Designing a nanobody against an EfeO-type cupredoxin-like protein

The target is an EfeO-type cupredoxin-like domain-containing protein, or possibly one domain of it. The binder is a 117-residue nanobody.

Target sequence: MTAAPATASPTVAVTDTPAPTETSAPVTETATPSPTNGGGQSVTIDLVAENVAFDTGTLTVPSGAEVTVSFDNRDSVPHNLAVYETVSADNPVFVGEIFSGPAQMTYTFTAPGEPGIYFFRCDVHPQQMTGDFIVE

Starting nanobody: QVQLQESGGGLVQPGGSLRLSCAASGSISSLLRVGWYRQAPGKQRELVAAIYDGGLTEYADSVKGRFTISRDNAKNTVYLQMNSLKPEDTAVYYCTAFGRRTYKDYWGQGTQVTVSS

Predicted starting complex, target first:
């Protein structure tokens, strides 16, 4: 009746080996293969929206990179990804198509050439779903 | 351009009720999300409730069970029924909307709700 057998197996390594189906294109956390080359690189990012929240508050890409975002909207409500020069959202870098979930969307765009801290958000939820889009 | 006009705010005692209305100048069906945010002095603006064009709703945890959002497309109006009001509900309440095709937020001027003895 003890939890010993059950507790010993909770970590059946589900988080490690379960062939996480979350992303087939793993996002190297922030660094790209050629961290300081700038321009001409490609980077793939996995992004999740769930419970009206992104799974990260920071996205990092090389300057001028071709960015591919695999966006998994796990909510029923609509989301997008949009990137702006500043938090005022007056100057867009990229504005993704809004779509309802559960569904996935692939976005592609060219990162800014000027390194700096940019701003990303869901346009539908600008108060709850924001983060820093770092260009290196 | 969509204009939003709030009404129904005022002074009420704790435990009382108010019904806020938000009238839209254009067809409310063109708005993907319509809702209410509130801001108390010195605090950040926070979500209160929202309703989507498909009927889904959102509520802040602090108001669940006490507030109800609804909409009347024929009147181009969204309502917030606020029951069991508490002093901590005191704030300026803003109607806000998100345009499905414009990708823009629209905000009303705000209406004051004060819950006080």

The target's site is mostly loops, including Ser76 to Pro78, Ile98 and Asp123 to Gln128, with Tyr84 and Val95 on strands. Residues are numbered sequentially along each chain, without an antibody numbering scheme. All structures are modelled, and every verdict on binding is computed rather than measured. Each variant is made from and compared with the best so far, called the working design.

Q: What does L32V do in CDR1?

A: It is predicted to bind far more weakly. The binder's Leu32 rests against the target's Pro78 and Val124, whereas the valine variant cannot be placed reliably. Valine may be too short to reach this nonpolar patch.

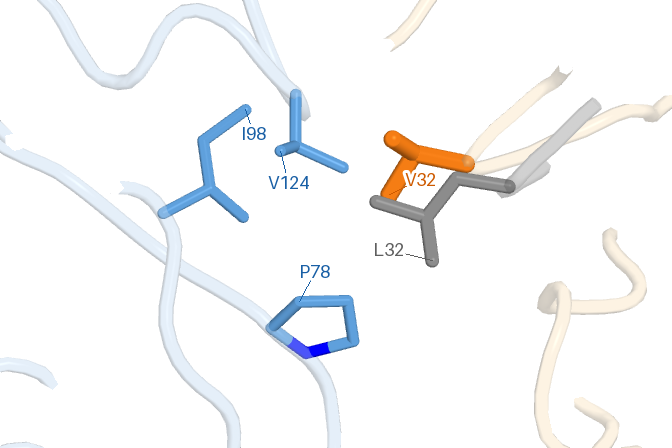
L32V beside target Pro78, Ile98 and Val124, with the old side chain gray, the new one orange and target residues blue. Dashes in these pictures mark polar contacts in a single prediction; only those that persist from model to model count as bonds in the text.

Q: How does D105T fare in CDR3?

A: It is predicted to improve binding and becomes the working design. Both side chains only graze the target's Asp123 and Pro126, and the pose shifts. Removing a negative charge near Asp123 may ease repulsion, though the contacts alone do not explain the gain.

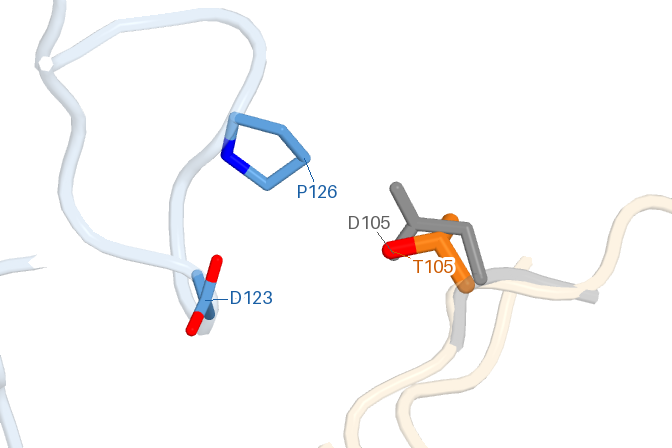
D105T near target Asp123 and Pro126, with the old binder overlaid on the new pose.

Q: What about L56G in CDR2?

A: The calculation disfavors it. The binder's Leu56 lies against the target's Ser76 and Val77, while glycine makes no lasting contact, probably because it has no side chain to cover them.

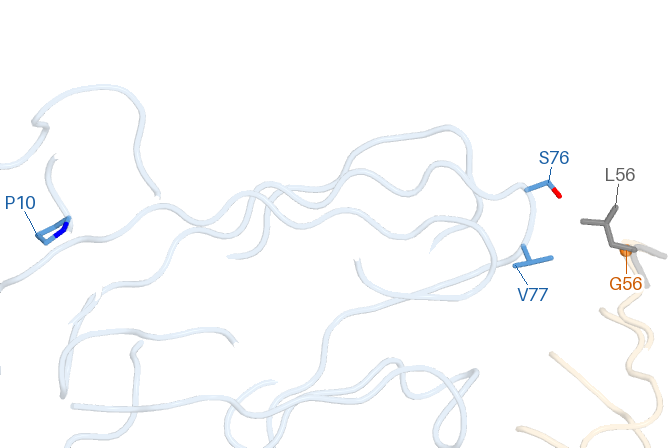
L56G with target Ser76 and Val77.

Q: What follows from F98L in CDR3?

A: A much weaker binder is expected. The binder's Phe98 spans the target's Ile98, Asp123 and Val124, but leucine keeps only Val124. The pose shifts: binder Tyr52 and Glu58 pick up target Val124 and Val77, while binder Leu32 and Arg33 lose their packing with target Pro78 and His125. The broad ring seems to help seat the nanobody.

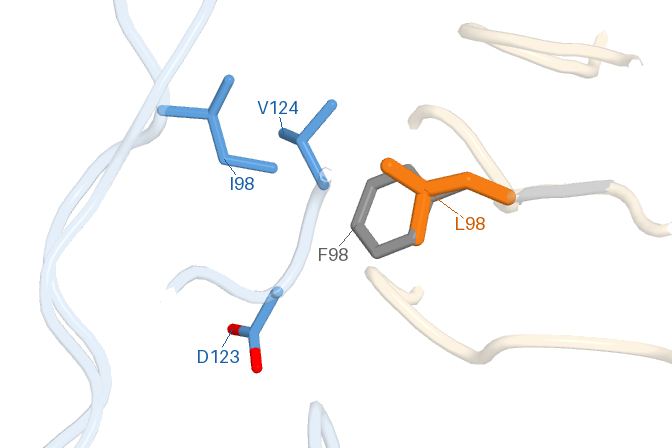
F98L with target Ile98, Asp123 and Val124, the old binder overlaid on the new pose.

Q: And F98Y?

A: It is predicted to be very harmful. The ring remains, yet phenylalanine's contacts with target Ile98, Asp123 and Val124 give way to an uncertain pose. The added hydroxyl may lack room or a hydrogen-bond partner.

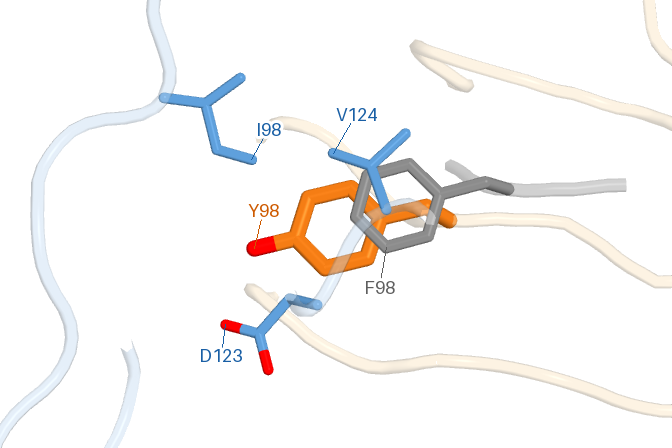
F98Y with target Ile98, Asp123 and Val124.

Q: What happens with Y52F/Y103W, in CDR2 and CDR3?

A: The pair is predicted to bind more tightly and joins D105T in the working design. Binder Phe52 gives up tyrosine's hydrogen bond to target His125, keeps Val77 and Pro78, and adds Val124, a patch suited to a nonpolar ring. Binder Trp103 retains target Val95 and Ile98, trading a hydrogen bond with the Ile98 backbone for packing and a hydrogen bond with Asp123.

Elsewhere, binder Tyr37 settles against target Gln128, and binder Phe98 loses target Val124. Neither mutation can be credited alone.

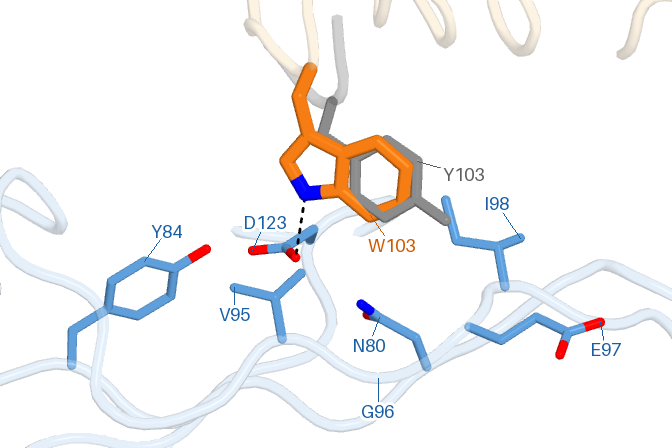
Y103W among target Tyr84, Val95, Ile98 and Asp123.

Q: How does R33V affect CDR1?

A: It is predicted to impair binding severely. The binder's Arg33 hydrogen-bonds to the backbone of target Val124 and leans on His125. Valine has neither the reach nor a side-chain hydrogen-bond donor, which may be why no dependable pose emerges.

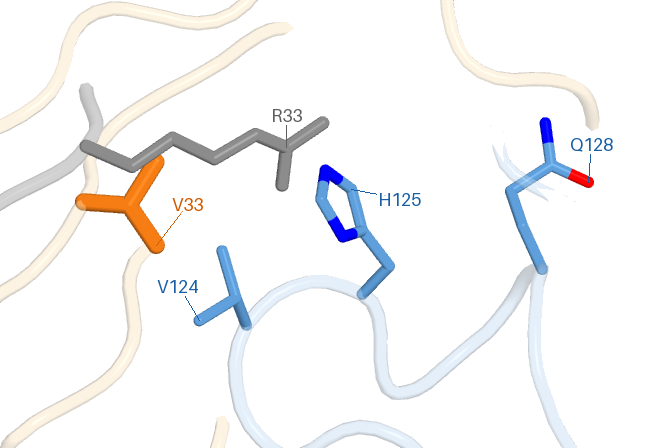
R33V with target Val124, His125 and Gln128.

Q: What comes of F52L/L56Y in CDR2?

A: The calculation strongly disfavors it. Binder Phe52 covers target Val77, Pro78 and Val124, and binder Leu56 meets target Ser76 and Val77, but the variant has no trustworthy pose. This pair alone cannot separate the loss of one ring from the bulk of another.

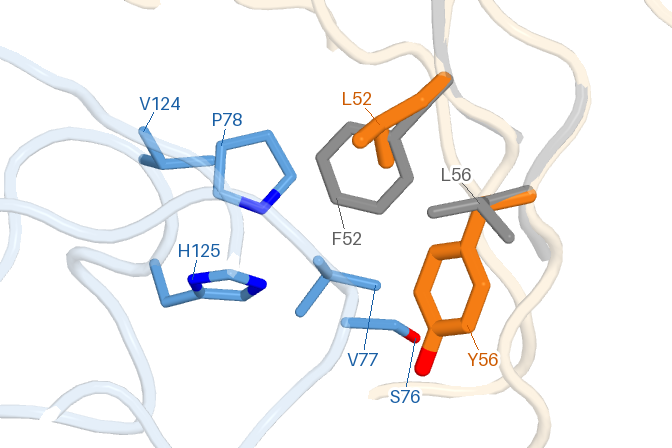
F52L/L56Y overlaid on the earlier pose, with target Ser76, Val77, Pro78 and Val124.

Q: Where does R33E lead?

A: Binding is predicted to be far weaker, and placement becomes uncertain. Glutamate reverses the charge and cannot donate arginine's hydrogen bond to the target's Val124 backbone, a plausible cause.

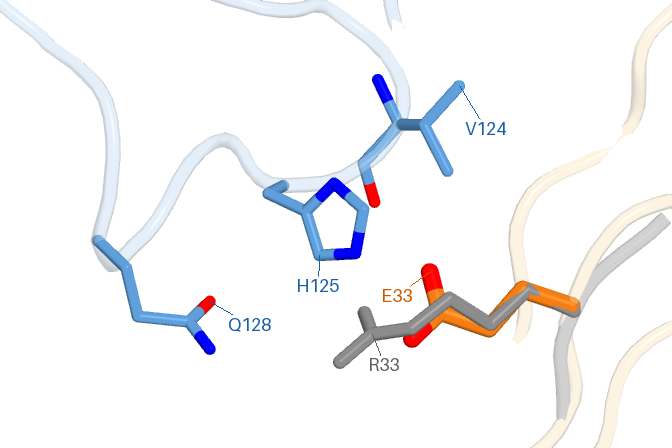
R33E overlaid on the earlier pose, with target Val124, His125 and Gln128.

Q: What about R33Y/L56K?

A: This is expected to be a much weaker binder, with no reliable pose. It replaces the arginine that holds target Val124 and His125, and puts a charge where leucine meets target Ser76 and Val77. Either change could be responsible.

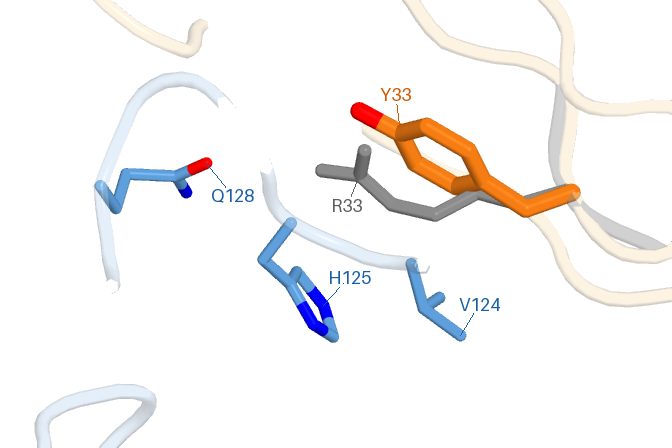
R33Y overlaid on the earlier pose, with target Val124, His125 and Gln128.

Q: How does L32D/F98Q fare?

A: It is predicted to be highly harmful, and the model cannot settle on a pose. Binder Leu32 now touches target Pro78, Ile98 and Val124, while binder Phe98 touches target Ile98 and Asp123. Polar replacements probably suit this largely greasy surface poorly, though their effects cannot be separated.

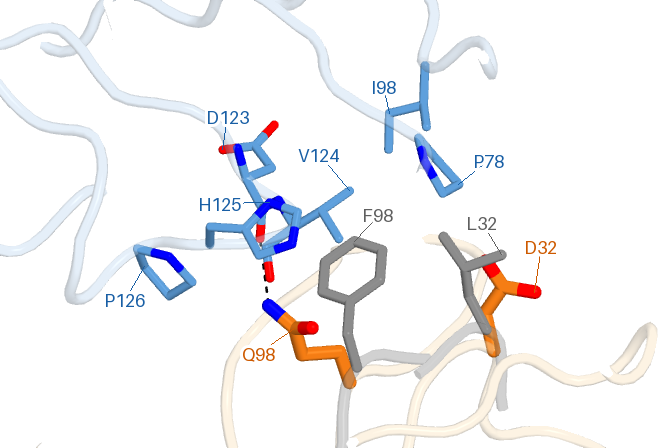
L32D/F98Q with target Pro78, Ile98, Asp123 and Val124.

Q: What does F52L do by itself?

A: It is predicted to bind far more weakly, again without a credible pose, so it could account for the F52L/L56Y result. Leucine is nonpolar too, which suggests that target Val77, Pro78 and Val124 call for a flat aromatic face.

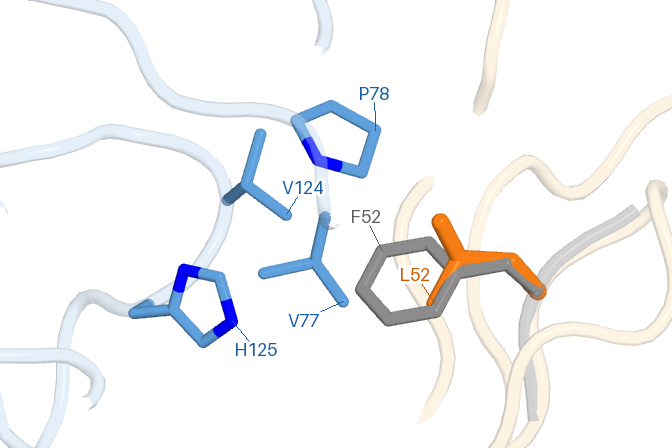
F52L overlaid on the earlier pose, with target Val77, Pro78 and Val124.

Q: What is the effect of W103L in CDR3?

A: It is predicted to impair binding. Leucine only brushes target Val95 and Ile98, and loses tryptophan's packing and hydrogen bond with Asp123. Binder Arg33 and Phe98 gain packing with target Val124, apparently too little to replace a large ring with a donor.

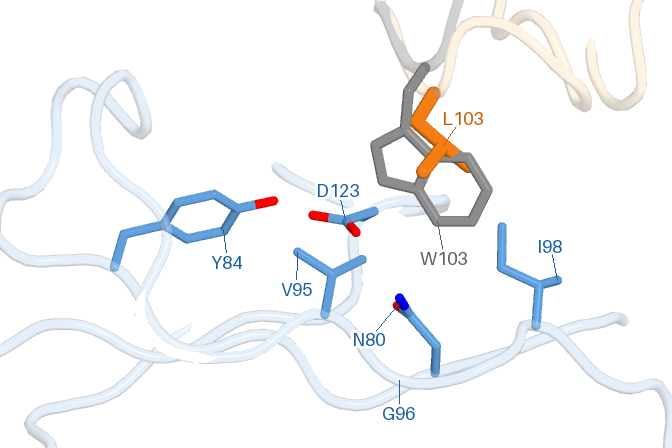
W103L among target Tyr84, Val95, Ile98 and Asp123.

Q: And E58S in CDR2?

A: It is heavily disfavored by the calculation. The binder's Glu58 lies along target Val77 and hydrogen-bonds to His125, whereas the serine variant cannot be placed with confidence. Serine is probably too short to do both jobs.

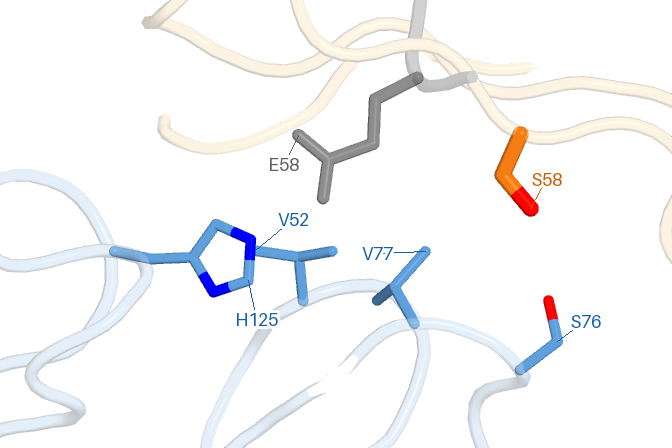
E58S with target Val52, Ser76, Val77 and His125.

Q: What does R100G do in CDR3?

A: A far weaker binder is expected. The binder's Arg100 only skims target Ile98, and glycine makes no persistent contact. The pose shifts: binder Leu32, Tyr37 and Trp103 lose packing with target Ile98, Gln128 and Val95 respectively, while binder Phe98 regains target Val124. Arginine's faint contact does not explain so large an effect; glycine may loosen the loop.

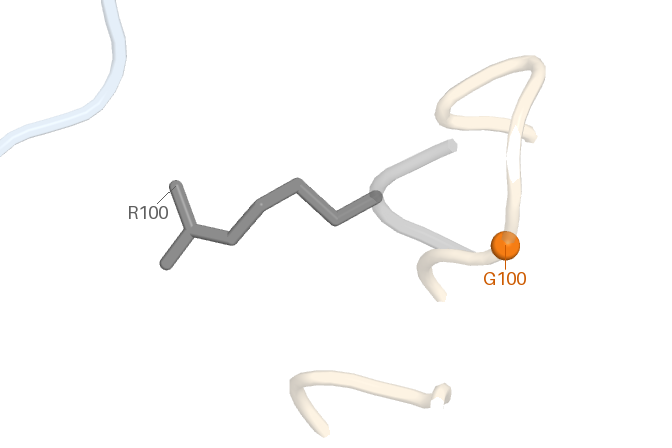
R100G with the old binder overlaid on the new pose, and no target residue near enough to draw.

Q: How about R33Y/R100K?

A: The pair is predicted to be very harmful, leaving the pose in doubt. Lysine preserves the charge near target Ile98, while tyrosine replaces the arginine holding target Val124 and His125. Earlier results make binder position 33 the likelier cause, but neither mutation is isolated.

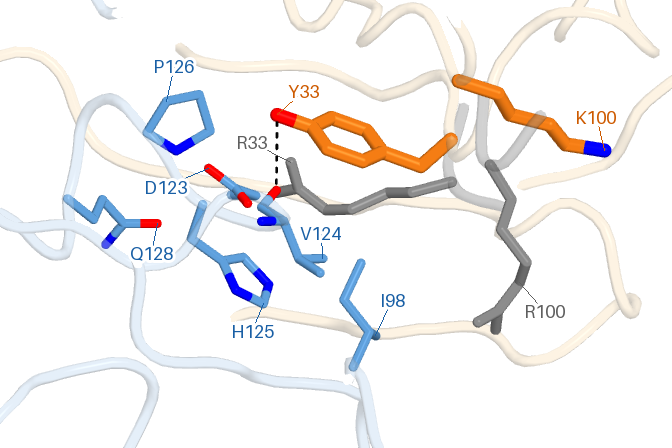
R33Y/R100K with target Ile98, Val124 and His125.

Q: What happens with R33D?

A: It is predicted to bind much more weakly, with no dependable placement. Short, acidic aspartate cannot reproduce arginine's hydrogen bond to the target's Val124 backbone and may not reach His125.

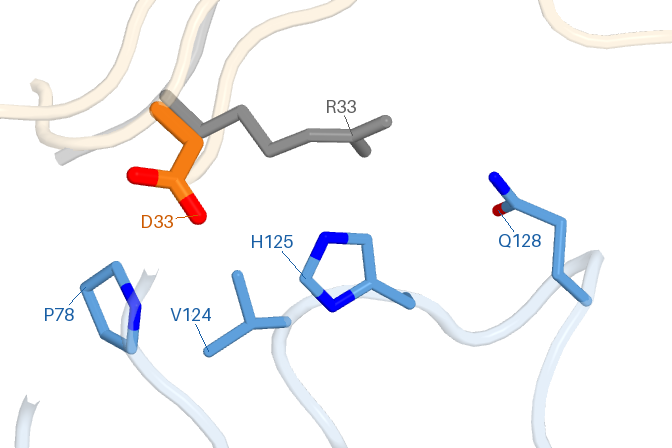
R33D overlaid on the earlier pose, with target Pro78, Val124, His125 and Gln128.

The best design overall carries Y52F/Y103W/D105T. It is predicted to bind far more tightly than the starting nanobody, and its interface is modelled with confidence.

Final nanobody: QVQLQESGGGLVQPGGSLRLSCAASGSISSLLRVGWYRQAPGKQRELVAAIFDGGLTEYADSVKGRFTISRDNAKNTVYLQMNSLKPEDTAVYYCTAFGRRTWKTYWGQGTQVTVSS

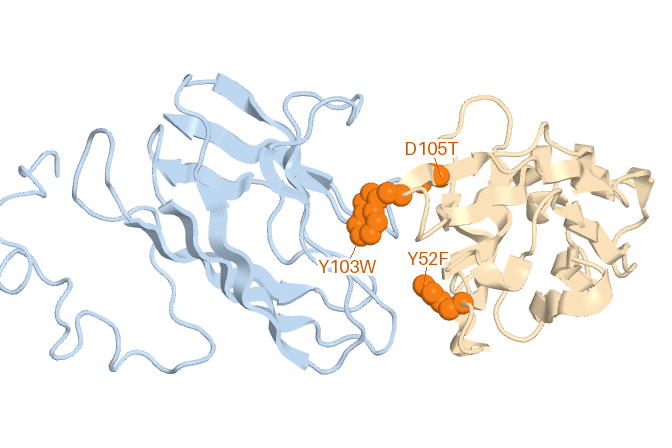
The final complex, with the target pale blue, the binder pale orange and side chains that differ from the start as orange spheres.

The predictions favor close-fitting nonpolar side chains over the target's Val77, Pro78, Val95, Ile98 and Val124. On the binder, that means leucine at 32 and 56, phenylalanine at 98, and aromatic rings at 52 and 103, best as the phenylalanine and tryptophan pair.

They also favor long polar side chains around the target's His125: binder Arg33 bonding to the neighboring Val124 backbone, and binder Glu58 to the histidine itself. Near target Asp123, they prefer threonine to aspartate at binder position 105. The framework's Tyr37 and Trp107 meet target Gln127, and Tyr37 also bonds to Gln128, though neither binder residue is varied here.

The calculations argue against shrinking the contact side chains, swapping the aromatic rings for leucine, adding a hydroxyl to binder Phe98, replacing binder Arg33, or putting glycine at binder position 100, however slight its direct contact appears.